# Variants of a minibinder against dihydroneopterin triphosphate pyrophosphatase

Dihydroneopterin triphosphate pyrophosphatase, here from Pseudomonadota, is an enzyme of bacterial folate synthesis. The site examined combined aromatic and aliphatic side chains with charged ones, chiefly arginines, and faced a helical minibinder of 94 residues.

Target sequence: MKKANKRPESVLVVVYTTAGDILMLRRTRPGDFWQSVTGSLEWGESAAQAARRELYEETGIMAGGALFDLACQEIFPILPAWRSRYAANTHTNTEHWFAVMLPFRRQPRLHRQEHADYRWVSYAQALRLASSWTNRKAIRHLFGETA

Starting binder sequence: NEIQEVISRIDAIDPDSPVHQQAGQVYVNILAGSYFGDDPEDQEAVLRTLREELDQLERDIERLRGVPEEVIELMRELLRLLRRAFRRLRREFQ

A model of the two together, with the target as the first chain:
């Protein structure tokens, strides 16, 4: 049976505390790439379901009622060289944004194949660490000049 | 890392620039390329695609208007660093 193609939708989950600390994870490879929780949706899965699953898989955190939808997304192109992993005529990935507010810092249980380290950092530090432009934009959306 | 430092400086001045976001995506794509495996045909396709993206980024930087000269110089430095990272990836495939 042929394995299903990769789904061109993903989630980004910004994990933070009521004090304003933001969780950043350092990738095992490349070793100087910092990010929020991220991952592709599985087929048959809603974005919210994927956000909860990826959060748990990457950090061991069960969000419960603390997960909320930022009602925002970003679209970015899939390179032609990478398109063979997707269904025909798939040109873009849609990244859906979520957040989890915790009452205090927790030590995550990292999935070491994916992430080698973590830090709780300030807003300014998170913007300097995040390698992905969509990650920085989501953090600014959540924490920037509060409207 | 030197690429991230330049990205951060541009982000502090003009975080929502489409050309800045494009450059950030090229960086992510170069990093993703290192995980494509050992198939020479796939590696060749990755390199061809990344070269085209770098060339397009260069053209888009040169077309920038209404942008502070500091940002343009940072974008040119970023392009130089990205081309260096591309050459390293190409060497790894050989």
């Amino acid at each position: 049976m042929k394995k299903a193609n990769k789904r061109p939708e993903s989630v980004l989950v910004v994990v933070y505390t009521t004090a304003g600390d933001i969780l950043m994870l350092r990738r095992t490879r490349p070793g100087d790439f910092w990010q929020s929780v991220t991952g592709s949706l599985e087929w048959g899965e809603s974005a919210a379901q994927a956000a909860r699953r990826e959060l748990y898989e990457e950090t061991g955190i069960m969000a419960g009622g603390a997960l909320f939808d930022l009602a925002c997304q970003e679209i970015f192109p899939i390179l032609p060289a990478w398109r063979s992993r997707y269904a025909a005529n798939t040109h873009t990935n849609t990244e859906h944004w979520f957040a989890v507010m915790l009452p205090f810092r927790r030590q995550p249980r990292l999935h070491r194949q994916e992430h080698a380290d973590y830090r709780w950092v300030s807003y300014a530090q998170a913007l300097r660490l995040a390698s992905s432009w969509t990650n920085r934009k989501a953090i600014r959306h959540l924490f920037g000049e509060t409207a | 890392n030197e690429i991230q430092e330049v990205i951060s400086r541009i982000d502090a001045i003009d975080p929502d620039s489409p050309v800045h976001q494009q450059a950030g995506q090229v960086y992510v794509n170069i990093l993703a390329g290192s995980y494509f495996g050992d198939d020479p045909e796939d590696q060749e396709a990755v390199l061809r695609t990344l070269r085209e993206e770098l060339d397009q980024l260069e053209r888009d930087i040169e077309r920038l208007r209404g942008v502070p000269e500091e940002v343009i110089e940072l974008m040119r430095e970023l392009l130089r660093l990205l081309r260096r990272a591309f050459r390293r990836l190409r060497r790894e495939f050989q």

All structures and binding outcomes were computed, not measured. Each step edited the template, meaning the best design up to that point. Residues belong to the binder unless assigned to the target.

## Helix 2 and the amino terminus

In the first step, glutamine 25 to glutamate, valine 28 to leucine and alanine 45 to arginine together seemed highly unfavorable to predicted binding. On helix 2, Gln25 had hydrogen-bonded to target Trp133 and Val28 had rested against target Phe33, while Ala45 on helix 3 grazed target Ala81. The variant could not be placed reliably, and no single edit could be blamed.

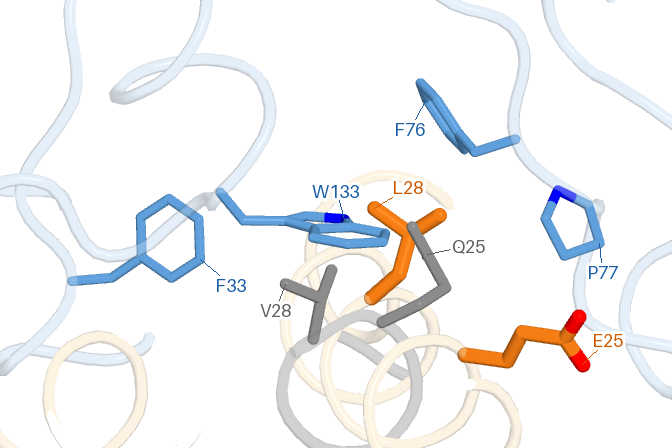
Valine 28 to leucine and glutamine 25 to glutamate (old side chains gray, new orange), with target Phe33, Phe76, Pro77 and Trp133 in blue. Throughout, dashed lines are the polar contacts of just the one model drawn; the text goes by what most predictions agree on, which may be fewer bonds.

If asparagine 29 was changed to aspartate, the binder was expected to bind about equally well. Amide and acid alike lay against target Leu79, and the template kept asparagine.

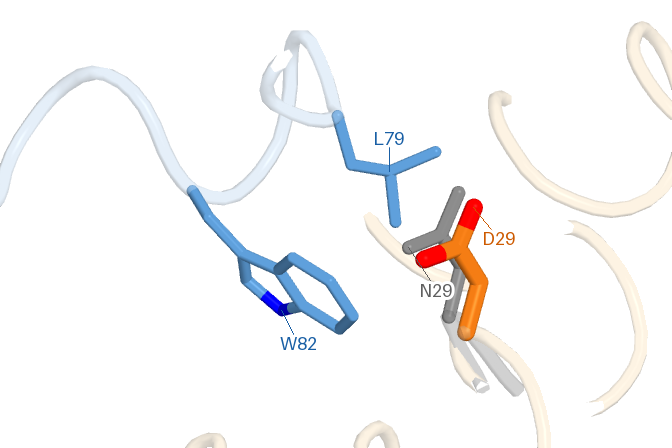
Asparagine 29 to aspartate, with target Leu79 and Trp82.

Following asparagine 1 to arginine, glutamine 4 to alanine and glycine 33 to methionine, the binder was predicted to bind far less tightly. Asn1 had hydrogen-bonded to target Asp32, and Gln4 to target Ser131 and the target Ala130 backbone, while Gly33 just reached target Trp82. Lost hydrogen bonds or crowding were possible causes, but no dependable complex emerged to distinguish them.

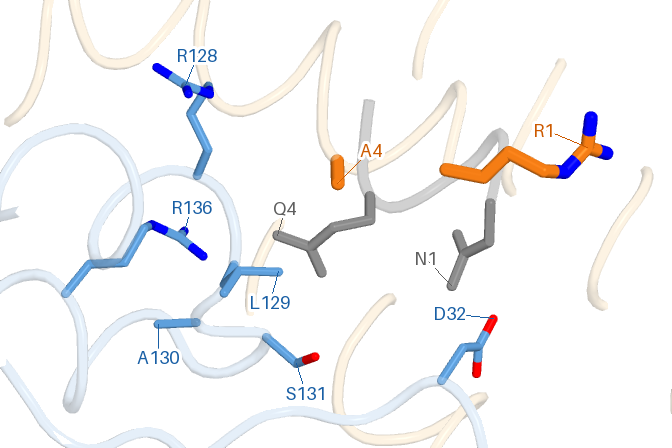
Glutamine 4 to alanine and asparagine 1 to arginine, with target Asp32, Ala130 and Ser131.

## Helix 4 and the loop after helix 2

The verdict on alanine 85 to arginine was greatly improved predicted binding, and the edit entered the template. Alanine had made no lasting contact from helix 4, whereas arginine formed a salt bridge with target Asp32, as Arg88 now did too. Ser34 also met target Pro30. These gains apparently outweighed the release of Asn1 from target Asp32, and of Pro15 and Asp16 from target Arg140.

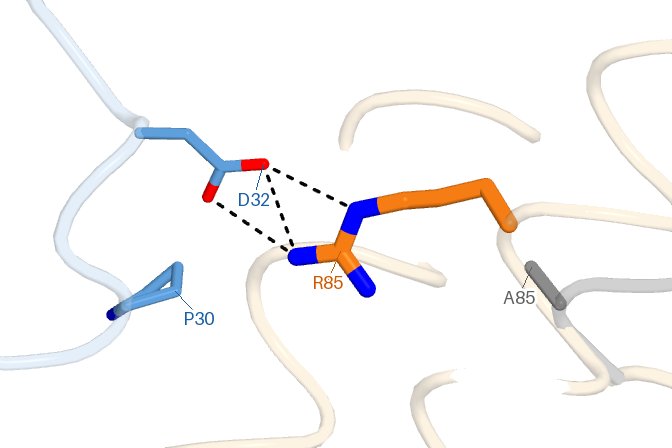
Alanine 85 to arginine, with target Pro30 and Asp32.

Placed in this template, phenylalanine 36 to glutamate seemed highly favorable to modelled binding and was carried forward. The loop phenylalanine had leaned on target Trp82 and the target's own Arg85. Glutamate hydrogen-bonded to the former and formed a salt bridge with the latter, suggesting that a flexible side chain suited this edge better than a ring, perhaps helped by its charge.

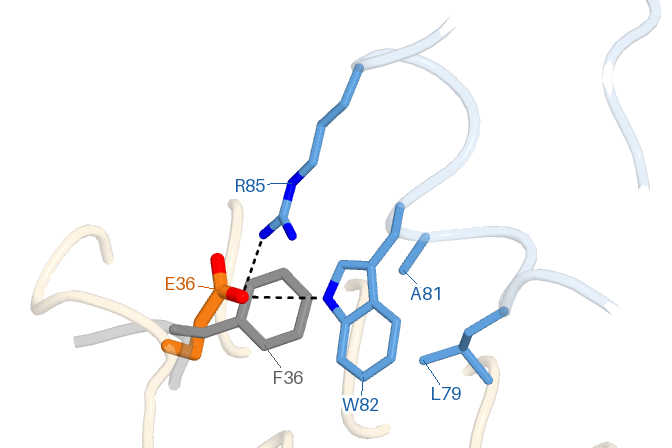
Phenylalanine 36 to glutamate, with target Trp82 and Arg85.

## The surfaces around target Pro30 and Ala81

If leucine 31 was changed to isoleucine, the binder was expected to bind far worse. Both isomers touched target Pro30 and Phe33, but neighboring contacts shifted. Despite gains at Val28 and Leu50, Gln25 left target Pro77, Tyr27 left target Ser131 and Asn29 left target Trp82. Leucine's particular shape may have helped to seat helix 2.

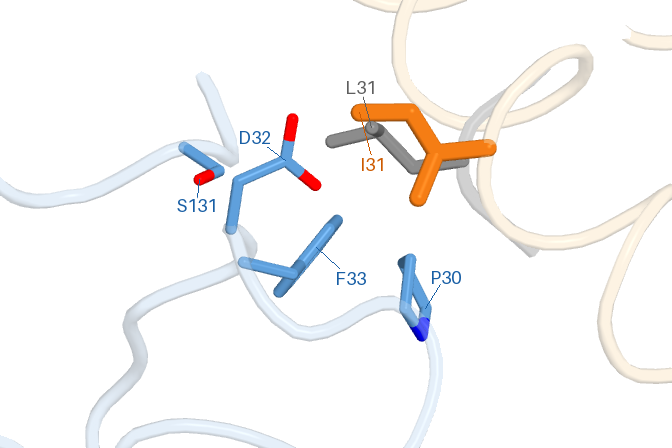
Leucine 31 to isoleucine, with target Pro30 and Phe33.

Following alanine 45 to isoleucine, modelled binding was much weaker. The larger side chain pressed against target Ala81, which alanine had only brushed, while Asn29 lost contact with target Trp82. Bulk here may have wedged the surfaces apart.

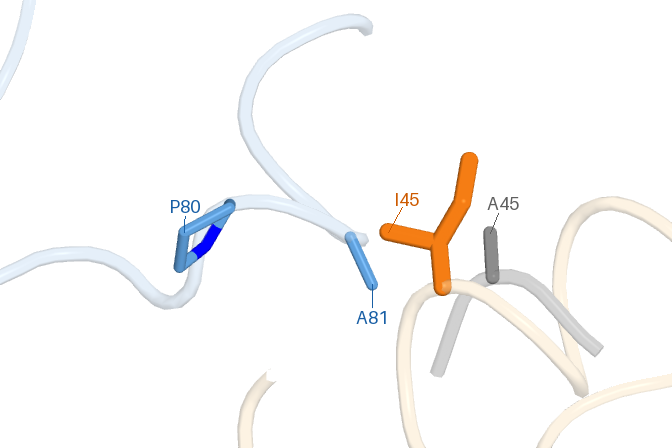
Alanine 45 to isoleucine, with target Pro80 and Ala81.

For serine 34 to alanine, the computed verdict was essentially unchanged binding, so serine stayed. The hydrogen bond to target Arg29 came from the binder's backbone and survived without the hydroxyl, and alanine nestled against target Arg29 and Pro30.

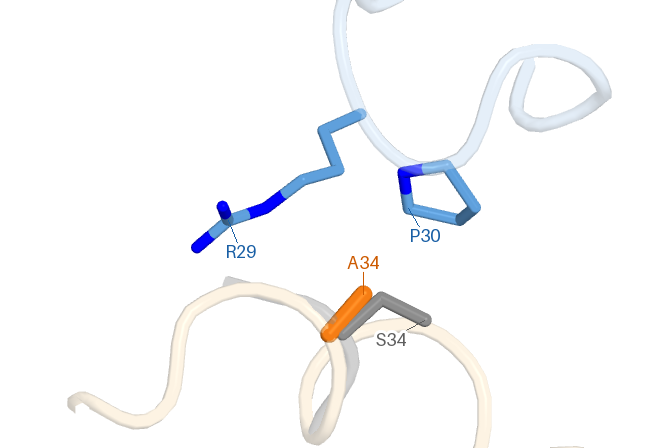
Serine 34 to alanine, with target Arg29 and Pro30.

Together, glycine 37 to alanine, aspartate 42 to glutamate and threonine 49 to aspartate appeared favorable to predicted binding, and all joined the template. Ala37 skimmed target Arg85, with which the longer Glu42 formed a new salt bridge. Asp49 remained against target Leu79 and Pro80 and hydrogen-bonded to the target Ala81 backbone, as carboxylates often do near the start of a helix. The gain could not be assigned to any one edit.

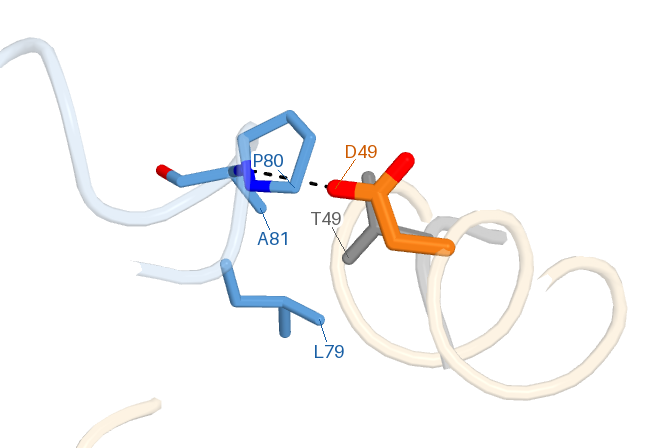
Threonine 49 to aspartate, with target Leu79, Pro80 and Ala81.

If tyrosine 35 was changed to phenylalanine, the binder was expected to bind about as well, and tyrosine remained. The ring lost target Arg29 but still covered target Arg27, Pro30 and Phe33, implying that the hydroxyl contributed little.

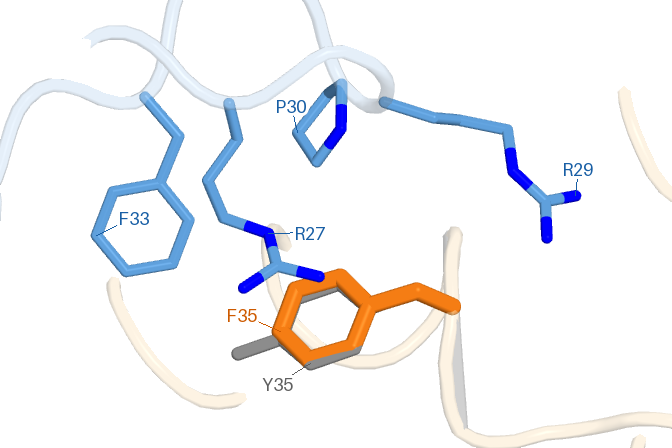
Tyrosine 35 to phenylalanine, with target Arg27, Arg29, Pro30 and Phe33.

After leucine 31 to phenylalanine, aspartate 49 to isoleucine and arginine 85 to leucine, the binder was predicted to hold the target far less tightly. Phe31 still met target Pro30 and Phe33, but Ile49 gave up the hydrogen bond to target Ala81, and Leu85 the salt bridge with target Asp32. Ser34 also withdrew from target Arg29 and Pro30. Any of the edits could have contributed.

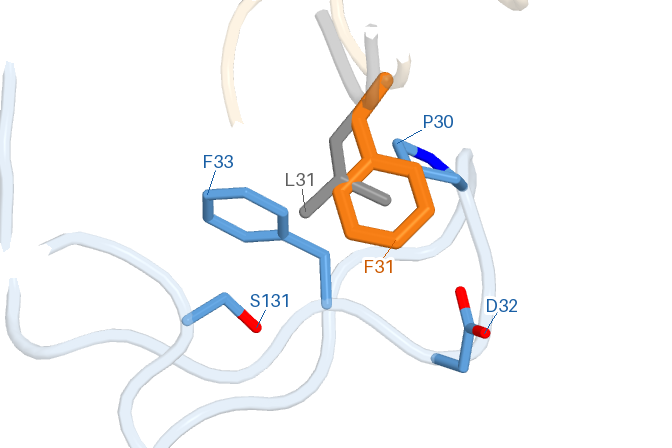
Leucine 31 to phenylalanine, with target Pro30, Asp32 and Phe33.

## Helix 1 and the ends of helix 2

The verdict on serine 8 to phenylalanine was little change in predicted binding. Serine had scarcely reached target Arg128 from helix 1, whereas the ring lay against it and Glu5 added a salt bridge to it. The contacts did not explain the lack of benefit, and serine was kept.

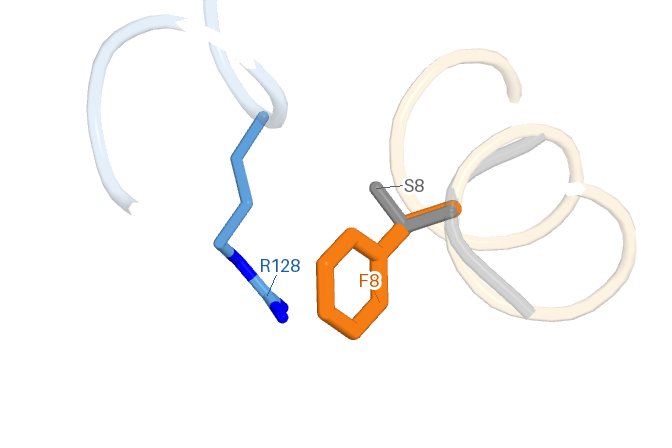
Serine 8 to phenylalanine, with target Arg128.

Serine 8 to glutamine, placed in the same template, seemed inconsequential for modelled binding. Glutamine touched target Arg128 and hydrogen-bonded to the target Leu127 backbone, so polar and aromatic contacts here both appeared dispensable.

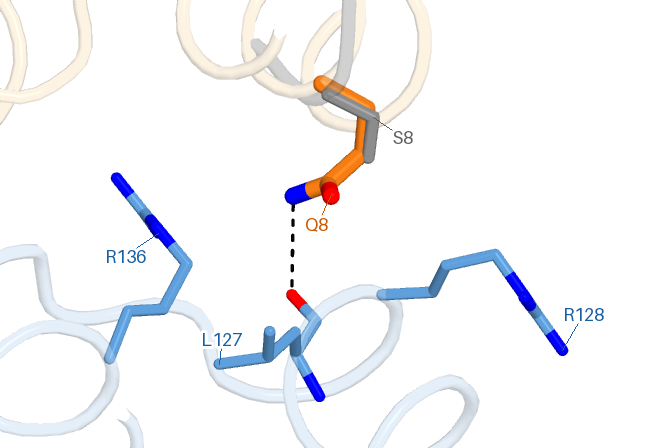
Serine 8 to glutamine, with target Leu127 and Arg128.

If serine 34 was changed to glutamate, predicted binding stayed about level. The backbone bond to target Arg29 and the contact with target Pro30 persisted, but the acid formed no salt bridge with that nearby arginine.

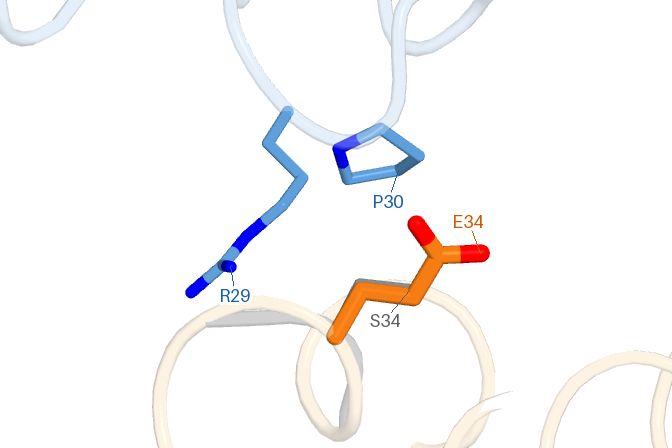
Serine 34 to glutamate, with target Arg29 and Pro30.

Following glutamine 21 to histidine, the binder was expected to bind about as tightly as the template, which it did not replace. Either side chain rested on target Trp133, and a restored salt bridge between Asp16 and target Arg140 brought no evident advantage.

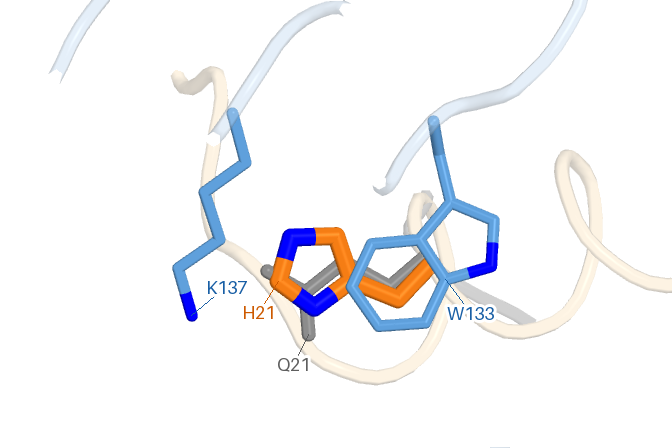
Glutamine 21 to histidine, with target Trp133 and Lys137.

## The surface around target Leu79 and Trp82

For glycine 33 to alanine, glutamate 36 to methionine and aspartate 49 to serine, the computed verdict was roughly unchanged binding. Ala33 only grazed target Trp82. Met36 lost the salt bridge with target Arg85 but kept a backbone bond to it and contact with target Trp82, while Ser49 preserved the hydrogen bond to target Ala81. Neither charge seemed indispensable, although new packing by Asn29 and Val46 may have compensated.

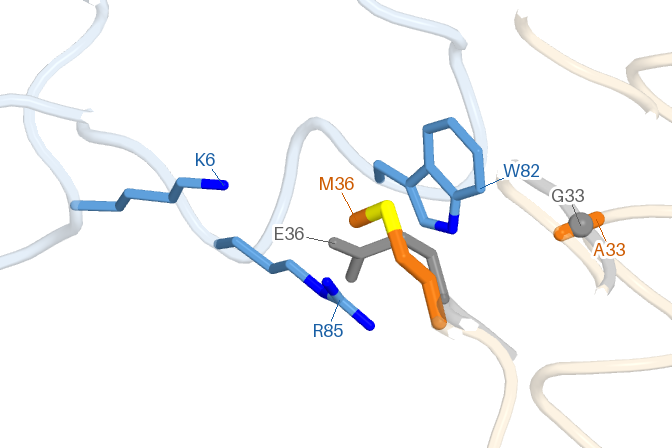
Glutamate 36 to methionine and glycine 33 to alanine, with target Lys6, Trp82 and Arg85.

On its own, glycine 33 to alanine appeared immaterial to predicted binding. Like glycine, alanine hardly reached target Trp82. Glu42 gained a hydrogen bond to that tryptophan as the Glu36 backbone lost its own, possibly an even exchange.

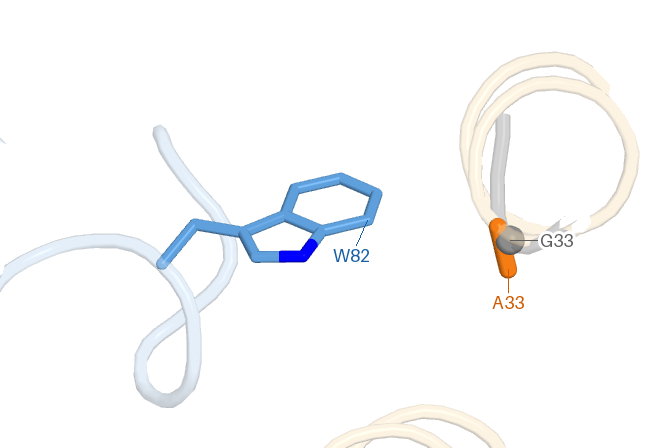
Glycine 33 to alanine, with target Trp82.

If isoleucine 7 to valine, glycine 33 to alanine and glutamate 53 to aspartate were combined, the binder was expected to bind about equally well, and the template stood. Positions 7 and 33 remained in marginal contact with target Arg136 and Trp82, respectively. The shorter Asp53 drew back from target Leu79, suggesting that this contact mattered little.

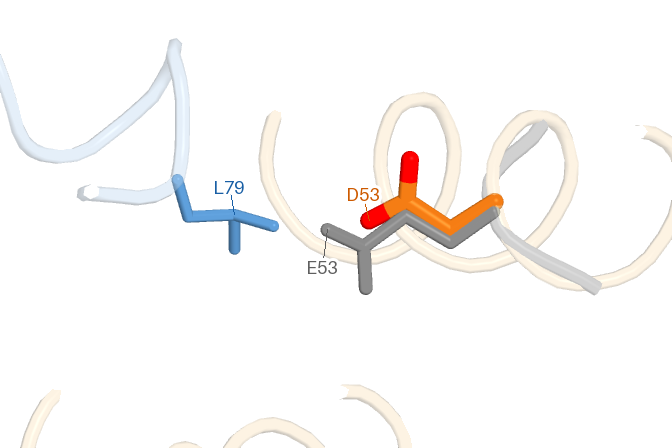
Glutamate 53 to aspartate, with target Leu79.

## The interface as a whole

The best design came from the ninth step and was predicted to bind far better than the start. It carried phenylalanine 36 to glutamate, glycine 37 to alanine, aspartate 42 to glutamate, threonine 49 to aspartate and alanine 85 to arginine.

Final binder sequence: NEIQEVISRIDAIDPDSPVHQQAGQVYVNILAGSYEADDPEEQEAVLRDLREELDQLERDIERLRGVPEEVIELMRELLRLLRRRFRRLRREFQ

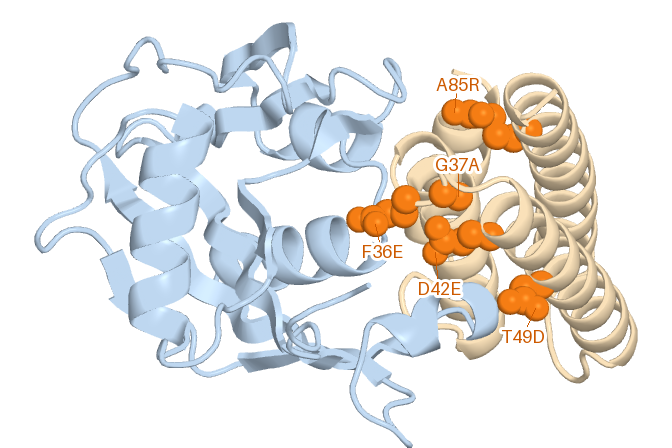
The final complex, with the target pale blue, the binder pale orange and side chains that differ from the start as orange spheres.

The predictions favored a closely fitted helix 2 bordered by polar contacts. Leucine at 31 and an aromatic ring at 35 covered target Pro30 and Phe33, while arginine at 85 paired with target Asp32. Near target Trp82 and Arg85, glutamate was preferred to phenylalanine at 36, with methionine tolerated in combination. Grouped edits also supported glutamate at 42 and a small hydrogen-bond acceptor at 49. Gln4, Asp11 and Gln25 supplied further polar contacts, though none was tested alone.

The predictions argued against isoleucine at 31 or 45, and against combinations that stripped polar groups from 1 and 4 or from 49 and 85. Positions 8, 21, 29 and 34 accepted the replacements tried but gained nothing from them.